The target is an isochorismatase-like domain-containing protein from Embryophyta.

Target sequence: MSMADKWNQTALLVIDMQNDFILEDGLMKVNGGKAIVPNVIKAVDIARQRGILVVWVVREHDPQGRDAELFRRHLYSPGNVGPTSKGSVGAELVDGLVIKEGDYKLVKTRFSAFFATHLHSFLRTEGIKSLVISGVQTPNCVRQTVFDAVALDYQPVTVIVDATAAATPDIHDGSRKEENRKGKEEENLESESTLRHT

Starting minibinder sequence: MNLDDYSDYLRYALEIIRLFAPPGDGEVEVYRDGDLLFVRASGGVEVVFLIDDDDDDDDDDDDEEESVSLSWEELEELADRRR

Predicted structure:
């Protein structure tokens, strides 16, 4: 099968790229979320150029928290706007990520985009057989969505590493940074002990 | 394709694949398609990197090689080169 034929059966899922997860003042800010935004924009542009269906996966909750996980429900109380409440600015996609004609928006209330949603039936109806995954957060919504996608026999399931917010091991020479930090700590300890004799 | 140019990406790929799938017992395929660098392994999950498009230094590389295959051991060796 040619690459062009493969892309016609592929969808890009853009997961949870919403103000409350991405912005510095977001109610559920994800570490590294803001940093990936340029790459998510690039991924969407590439997907559109290749004829890949773009699916915007967003978390939206009833403002009273009636559909939130039990462990999150305390975040939704009268008089406050809880995280990604339907209709709130926090639930909106970050600037630069724009839903266009032909895209699909999927609302979820759990980690996996597949859990208790119509995503699988929609993708099957569109003839989608493979998925590309981007967005936040790698150990949560991204991971649970990938596991469900594999279990549902999507193949391949491809993760855009630099368009997900993931804990990446430090591959730089950490001994250089570690030595600088140790030097500061030893200097501080000597200064403190010298000053404490009274 | 020169895999030495992608050693940092291969290290990241190994770390990410391990988060989603156990190591496969087959080959790992590395291939490029335009601005995309794919690392495919067994287990149903692959990863892709968004390679920077052309800076002024980047020659147009019409590399017609679709893929280069590695064993898992070869991938780990390339991932460890900087250490």
């Amino acid at each position: 099968m040619s690459m062009a034929d493969k892309w016609n059966q592929t969808a890009l899922l853009v997961i949870d790229m919403q103000n409350d997860f991405i912005l510095e003042d977001g109610l559920m800010k994800v570490n590294g979320g803001k940093a990936i935004v340029p790459n998510v924009i690039k991924a969407v542009d590439i997907a559109r150029q290749r004829g890949i269906l773009v699916v915007w996966v967003v978390r939206e909750h009833d403002p009273q928290g009636r559909d939130a996980e039990l462990f999150r429900r305390h975040l939704y109380s009268p008089g406050n706007v809880g995280p990604t409440s339907k209709g709130s600015v926090g639930a909106e996609l970050v600037d630069g990520l724009v839903i266009k004609e032909g895209d699909y928006k999927l609302v979820k209330t759990r980690f996996s985009a597949f859990f208790a949603t119509h995503l699988h039936s929609f993708l099957r109806t569109e003839g989608i057989k493979s998925l590309v995954i981007s967005g936040v957060q790698t150990p949560n919504c991204v991971r649970q969505t990938v596991f469900d996608a594999v279990a549902l026999d999507y193949q391949p399931v491809t993760v855009i590493v630099d368009a997900t917010a993931a804990a990446t091991p430090d591959i730089h020479d950490g001994s250089r940074k570690e030595e600088n930090r140790k030097g500061k700590e030893e200097e501080n300890l000597e200064s403190e002990s010298t000053l404490r004799h009274t | 394709m020169n895999l030495d140019d992608y050693s940092d990406y291969l290290r990241y790929a190994l770390e990410i694949i391990r988060l989603f799938a156990p190591p496969g017992d087959g080959e790992v395929e590395v291939y490029r398609d335009g601005d995309l660098l794919f690392v495919r392994a067994s287990g149903g999950v692959e990863v892709v990197f968004l390679i920077d498009d052309d800076d002024d230094d980047d020659d147009d590389d019409d590399d017609e090689e679709e893929s280069v295959s590695l064993s898992w051991e070869e991938l780990e060796e390339l991932a460890d080169r900087r250490r």

Nothing here is measured in an assay; every structure and every effect on binding is a model's prediction.

The first variant combines the binder edits I16->N and D33->A. In helix 1, I16 rests against target V161, while D33 in strand 1 forms a salt bridge and a backbone hydrogen bond with target R50. Computed binding is essentially unchanged, and the starting design remains the parent sequence. The pose shifts, with N16 still against V161 and A33 making no stable contact, so the link to R50 appears dispensable.

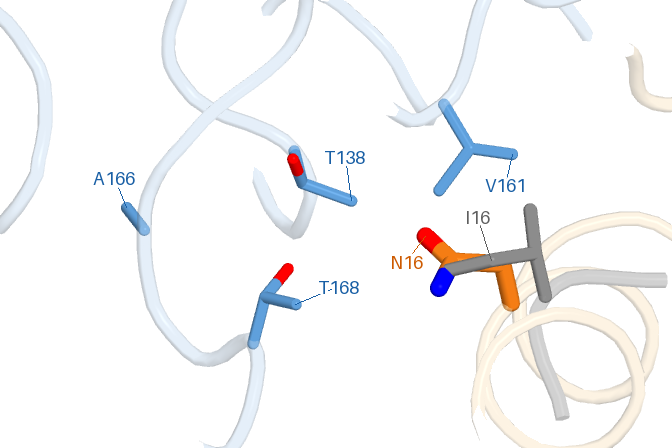
Binder edit I16->N, with the old side chain in gray, the new one in orange and target T138, V161, A166 and T168 in blue. The close-ups each come from a single predicted structure, whose polar contacts are dashed; a bond that most other predictions lack is treated as absent in the text.

L36->I changes a strand 2 residue lying against target I46 and R50, and L50->M changes a strand 3 residue touching target N39, K42, I160 and D162. The pair is predicted to be harmless, without a gain, and is not kept. M50 retains the leucine's contacts and adds target A43, whereas I36 only grazes R50. The salt bridge from binder D33 is again lost at no evident cost.

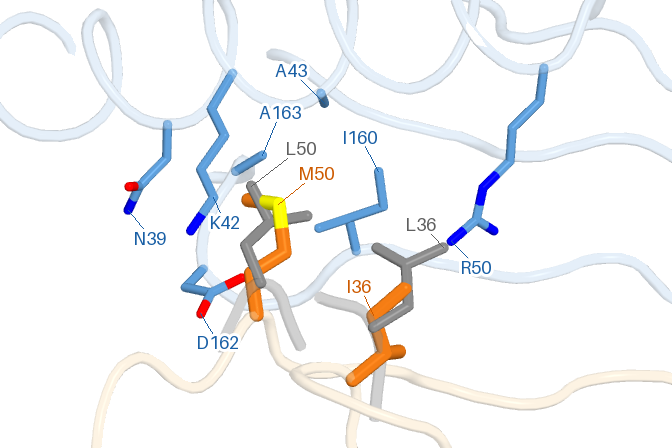
L50->M and L36->I with target N39, K42, A43, R50, I160 and D162.

V48->S is paired with D52->N. In strand 3, V48 contacts target T158 and I160 and forms backbone hydrogen bonds with V159 and V161; loop residue D52 only brushes target K42. Computed binding goes down, and both edits are dropped. No reliable pose emerges, so the new contacts are unknown. A polar serine may be poorly suited beside I160, although its effect is not isolated.

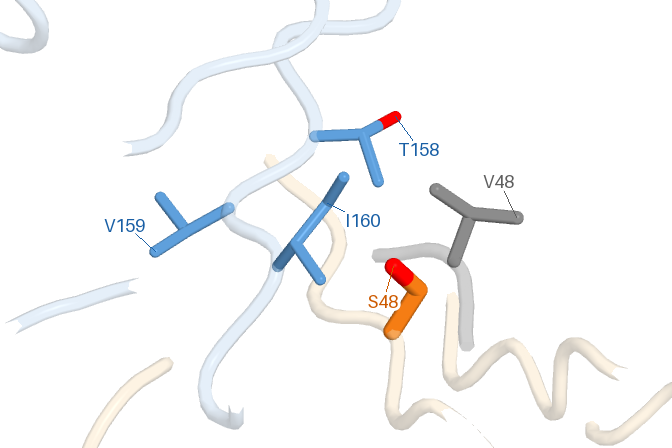
V48->S with target T158, V159 and I160.

The next variant carries R11->E, at a helix 1 position with no lasting target contact, and F49->Y, where the strand 3 phenylalanine lies on target V161 and D162. It is predicted to be harmful and is set aside. E11 makes no stable contact and Y49 has the same neighbours as before, so the contacts do not explain the loss.

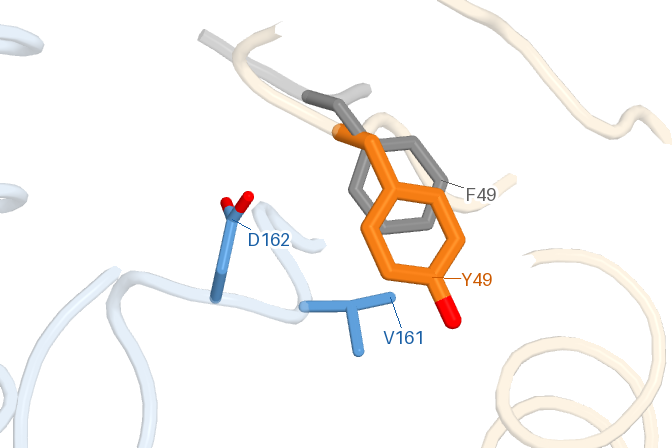
F49->Y with target V161 and D162.

V48->A shortens the side chain touching target T158 and I160, while L50->F enlarges the one among target N39, K42, I160 and D162. Computed binding goes up, and this variant becomes the parent sequence. A48 preserves the backbone pairing and the I160 contact, and F50 additionally reaches target A43 and I46. The ring may fill this largely nonpolar patch better, or the alanine may ease the fit between strands; neither edit can be credited alone.

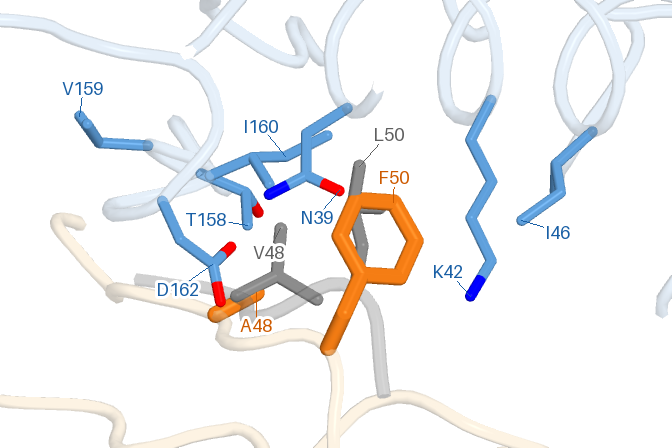
L50->F and V48->A with target N39, K42, I46, T158, I160 and D162.

A48->I and F49->K alter adjacent strand 3 residues whose side chains touch target I160 and V161, respectively. Computed binding goes down sharply, and the parent sequence stands. I48 adds contact with target T158 and K49 forms a salt bridge with target D162, but the pose moves, separating binder I16 from V161 and binder F38 from T158. Branched bulk at 48 and lost nonpolar packing at 49 may both contribute.

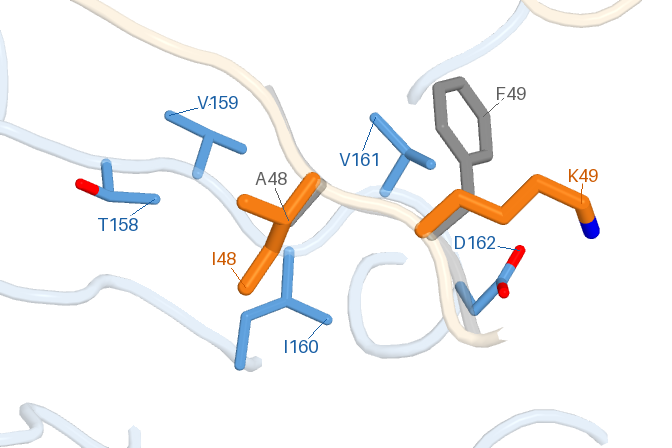
A48->I and F49->K with target T158 through D162.

A48->I, beside target I160, is next combined with L19->Q in helix 1, where the leucine makes a backbone hydrogen bond to target R143. This combination is predicted to be very harmful and is discarded. In a shifted pose, Q19 only skims target R143 and F147. I48 meets target T158, while binder F38 loses that contact and F50 loses target I46. Two large losses sharing I48 cast suspicion on it, though each involves another edit.

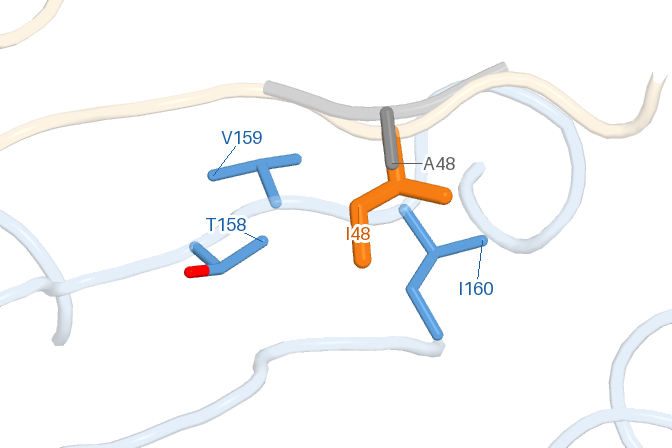
A48->I with target T158, V159 and I160, the old binder overlaid on the new pose.

E46->Q comes with the reversion F50->L. In strand 3, E46 pairs with the backbone of target V157 and V159 and hydrogen-bonds to T158; F50 fills the patch extending to target A43 and I46. Computed binding holds level, leaving the parent sequence in place. Q46 keeps those hydrogen bonds, suggesting that the charge is unnecessary. L50 gives up target K42, A43 and I46, so either that packing matters little or new contacts, such as binder V45 on target V146, compensate.

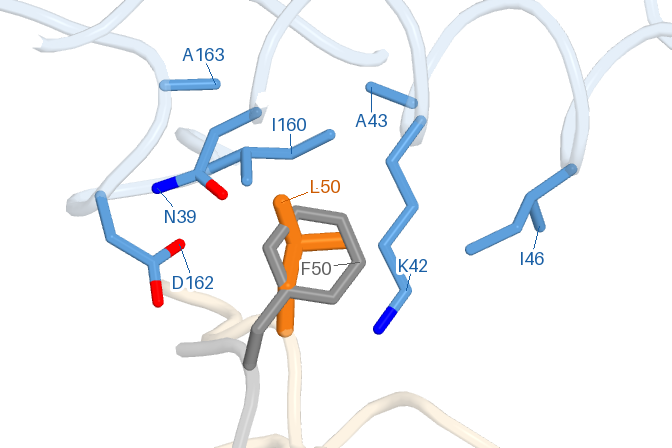
F50->L with target N39, K42, A43, I46, I160 and D162.

E64->M replaces a binder loop residue that has no stable partner on the target. The edit is predicted to be harmless but is not adopted. The methionine finds no partner either, which probably explains the indifference.

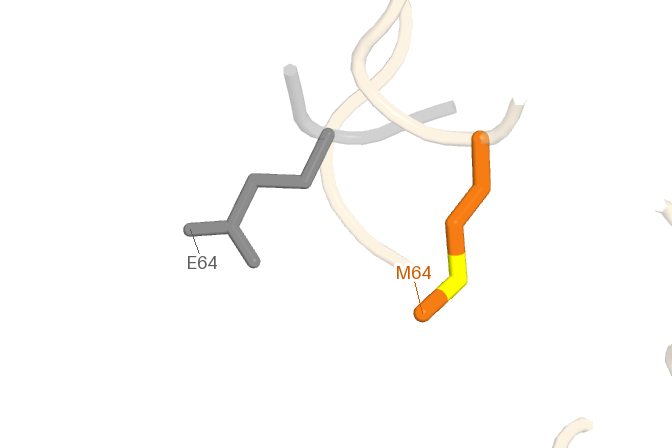
E64->M, the old binder overlaid on the new pose, with no target residue near enough to draw.

F49->L exchanges the aromatic ring on target V161 for a smaller aliphatic group. On its own, it is predicted to be helpful, and it joins the parent sequence. L49 touches the same valine, so no new contact accounts for the gain. Leucine may simply fit this spot more comfortably while remaining hydrophobic.

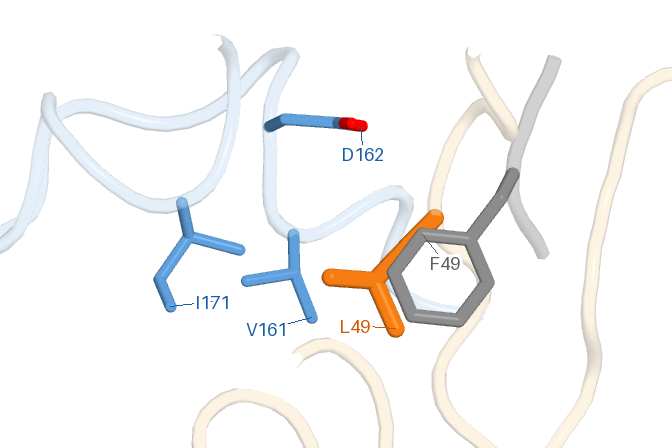
F49->L with target V161, D162 and I171.

D56->I alters another binder loop position lacking persistent target contact. Computed binding stays about the same, and D56 is retained. The isoleucine does not engage the target, and the accompanying loss of contact between binder Y12 and target I171 seems to matter little.

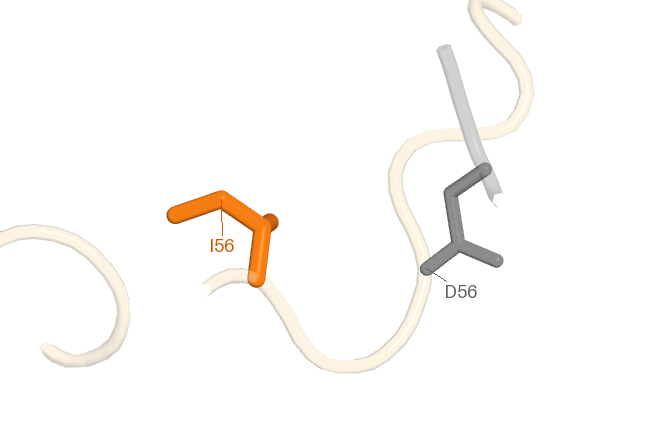
D56->I, the old binder overlaid on the new pose, with no target residue in drawing range.

R40->K and F50->K replace a strand 2 arginine that grazes target P156 and the ring packed between target K42, I46 and I160. The predicted effect is neutral, and neither is carried forward. The pose shifts, K40 has no stable contact, and K50 sits near the like charge of K42. Its backbone hydrogen bond to target D162 survives, suggesting that the main chain matters more here than the side chain.

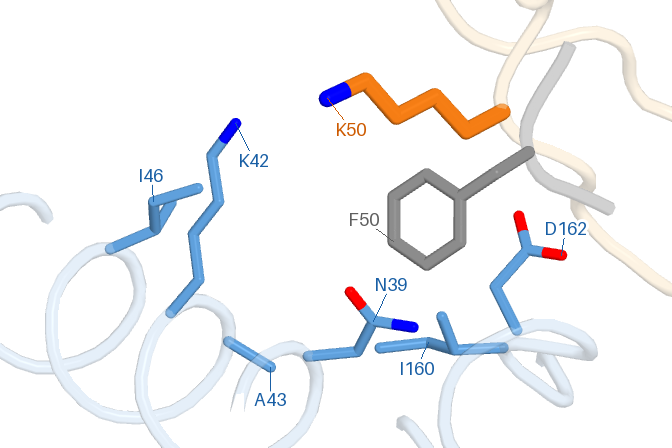
F50->K with target N39, K42, I46, I160 and D162.

D8->L, at a helix 1 residue just reaching target I171, accompanies A48->M, at the residue paired with target V159 and V161. Together they are predicted to be harmless, and the parent sequence is unchanged. L8 settles against I171, and M48 contacts target T158 and I160 with the pairing intact. Position 48 thus seems able to accept a longer side chain if it is flexible and unbranched.

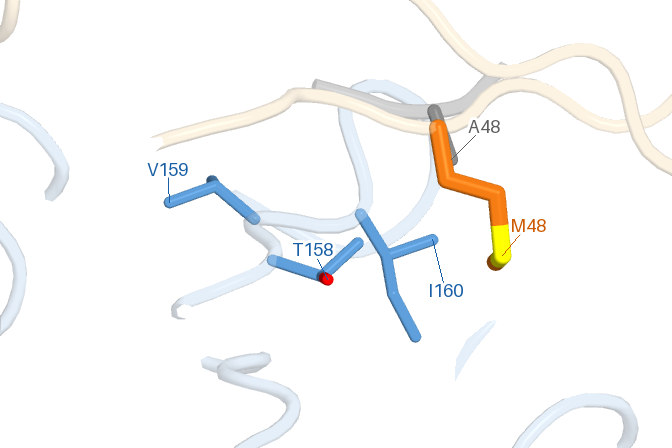
A48->M with target T158, V159 and I160.

L19->S and F20->E change neighbours in helix 1, where L19 hydrogen-bonds to target R143 and F20 nestles among target V142, R143, V146 and V159. Computed binding goes down steeply, and the variant is dropped. The binder repositions, with E20 forming a salt bridge to R143 and S19 scarcely reaching it. The ion pair probably cannot replace a ring buried among valines, though the serine may share the blame.

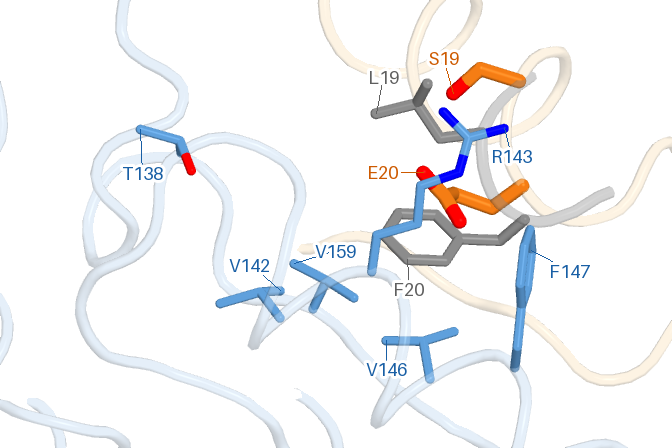
F20->E and L19->S with target V142, R143, V146, F147 and V159.

Y12->R replaces a helix 1 tyrosine lying on target V161 and I171, and E66->N changes a loop residue without steady contact. With these edits computed binding goes up, and both enter the parent sequence. R12 forms a salt bridge with target D162, while binder F20 gains target F147 and binder V45 gains target V146. Because N66 remains unengaged, the arginine is the likelier cause, although it is not tested alone.

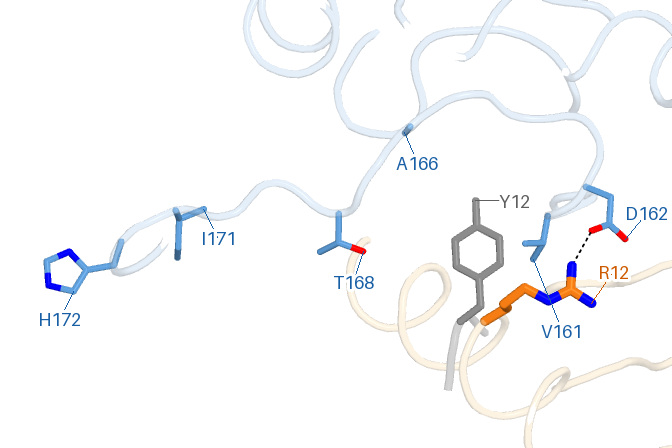
Y12->R with target V161, D162, T168 and I171.

L19->S is now made alone, at the residue with a backbone hydrogen bond to target R143. It is predicted to be harmful, so the leucine stays. S19 loses the bond and makes only glancing contact with target R143 and F147. Leucine favors helices more than serine does and may hold the backbone in position.

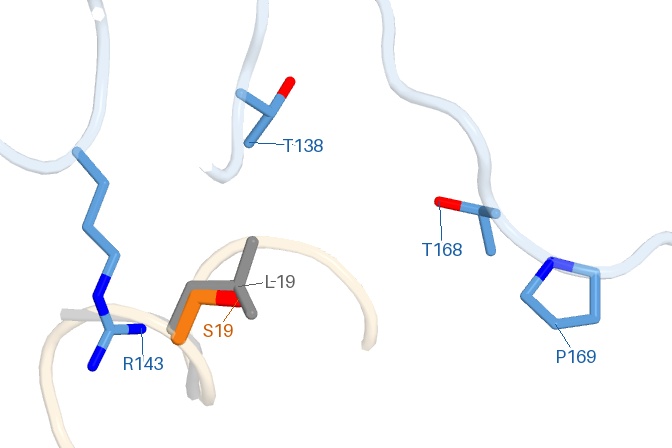
L19->S with target T138, R143, T168 and P169.

L49->P substitutes the strand 3 leucine resting on target V161. Computed binding goes down, and the edit is rejected. P49 still touches V161, but in an altered pose. Proline restricts the backbone and lacks an amide hydrogen, which plausibly distorts the pairing strand.

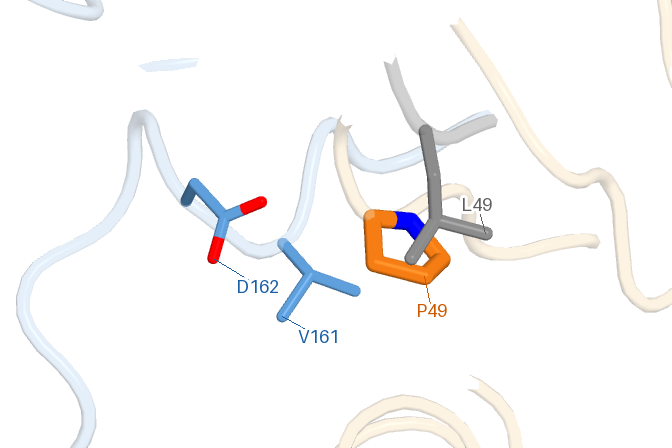
L49->P with target V161 and D162.

R12->Y and L19->Y replace the helix 1 residues bonded to target D162 and R143, respectively. The pair is predicted to be harmful and is not kept. Y12 returns to target V161 without the salt bridge, and Y19 keeps the backbone bond while meeting target T138 and P139. As the pose shifts, binder F20 trades target F147 for T138. Either the lost charge pair or the larger ring at 19 could be responsible.

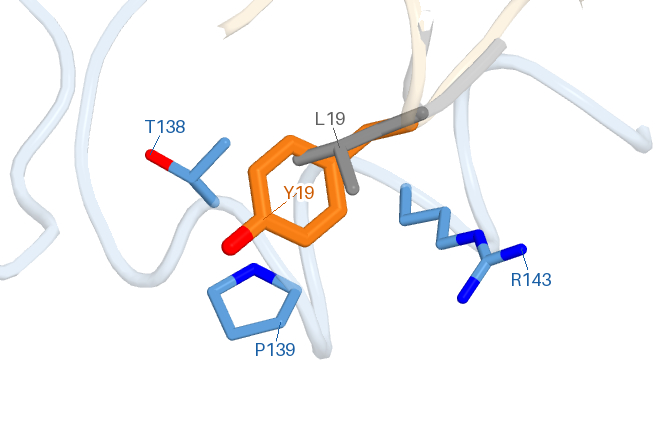
L19->Y with target T138, P139 and R143, the old binder overlaid on the new pose.

The best design overall carries Y12->R, V48->A, F49->L, L50->F and E66->N. Its computed binding is far above that of the start, and its interface is predicted with confidence.

Final sequence: MNLDDYSDYLRRALEIIRLFAPPGDGEVEVYRDGDLLFVRASGGVEVALFIDDDDDDDDDDDDEENSVSLSWEELEELADRRR

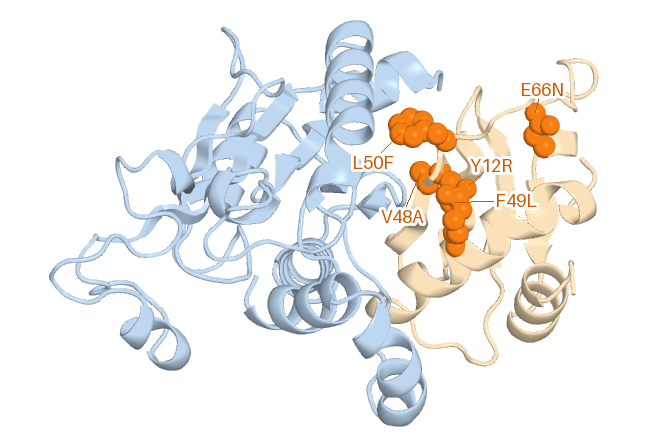
The final complex, with the target in pale blue, the binder in pale orange and side chains that differ from the start as orange spheres.

The predictions favor a binder whose strand 3 pairs with target V157, V159 and V161 through the backbones of G44, E46 and A48, with a further backbone bond from position 50 to target D162. Position 48 suits alanine and tolerates methionine, while position 49 prefers leucine to phenylalanine. Position 50 carries phenylalanine but is permissive. In helix 1, the favored arrangement has a large hydrophobic residue at 20 among target V142, V146 and V159, leucine at 19 beside target R143, and probably a positive charge at 12 facing target D162. The predictions argue directly against proline at 49 and serine at 19. From paired edits only, they also caution against serine or isoleucine at 48, tyrosine or lysine at 49, glutamine or tyrosine at 19, and glutamate at 20.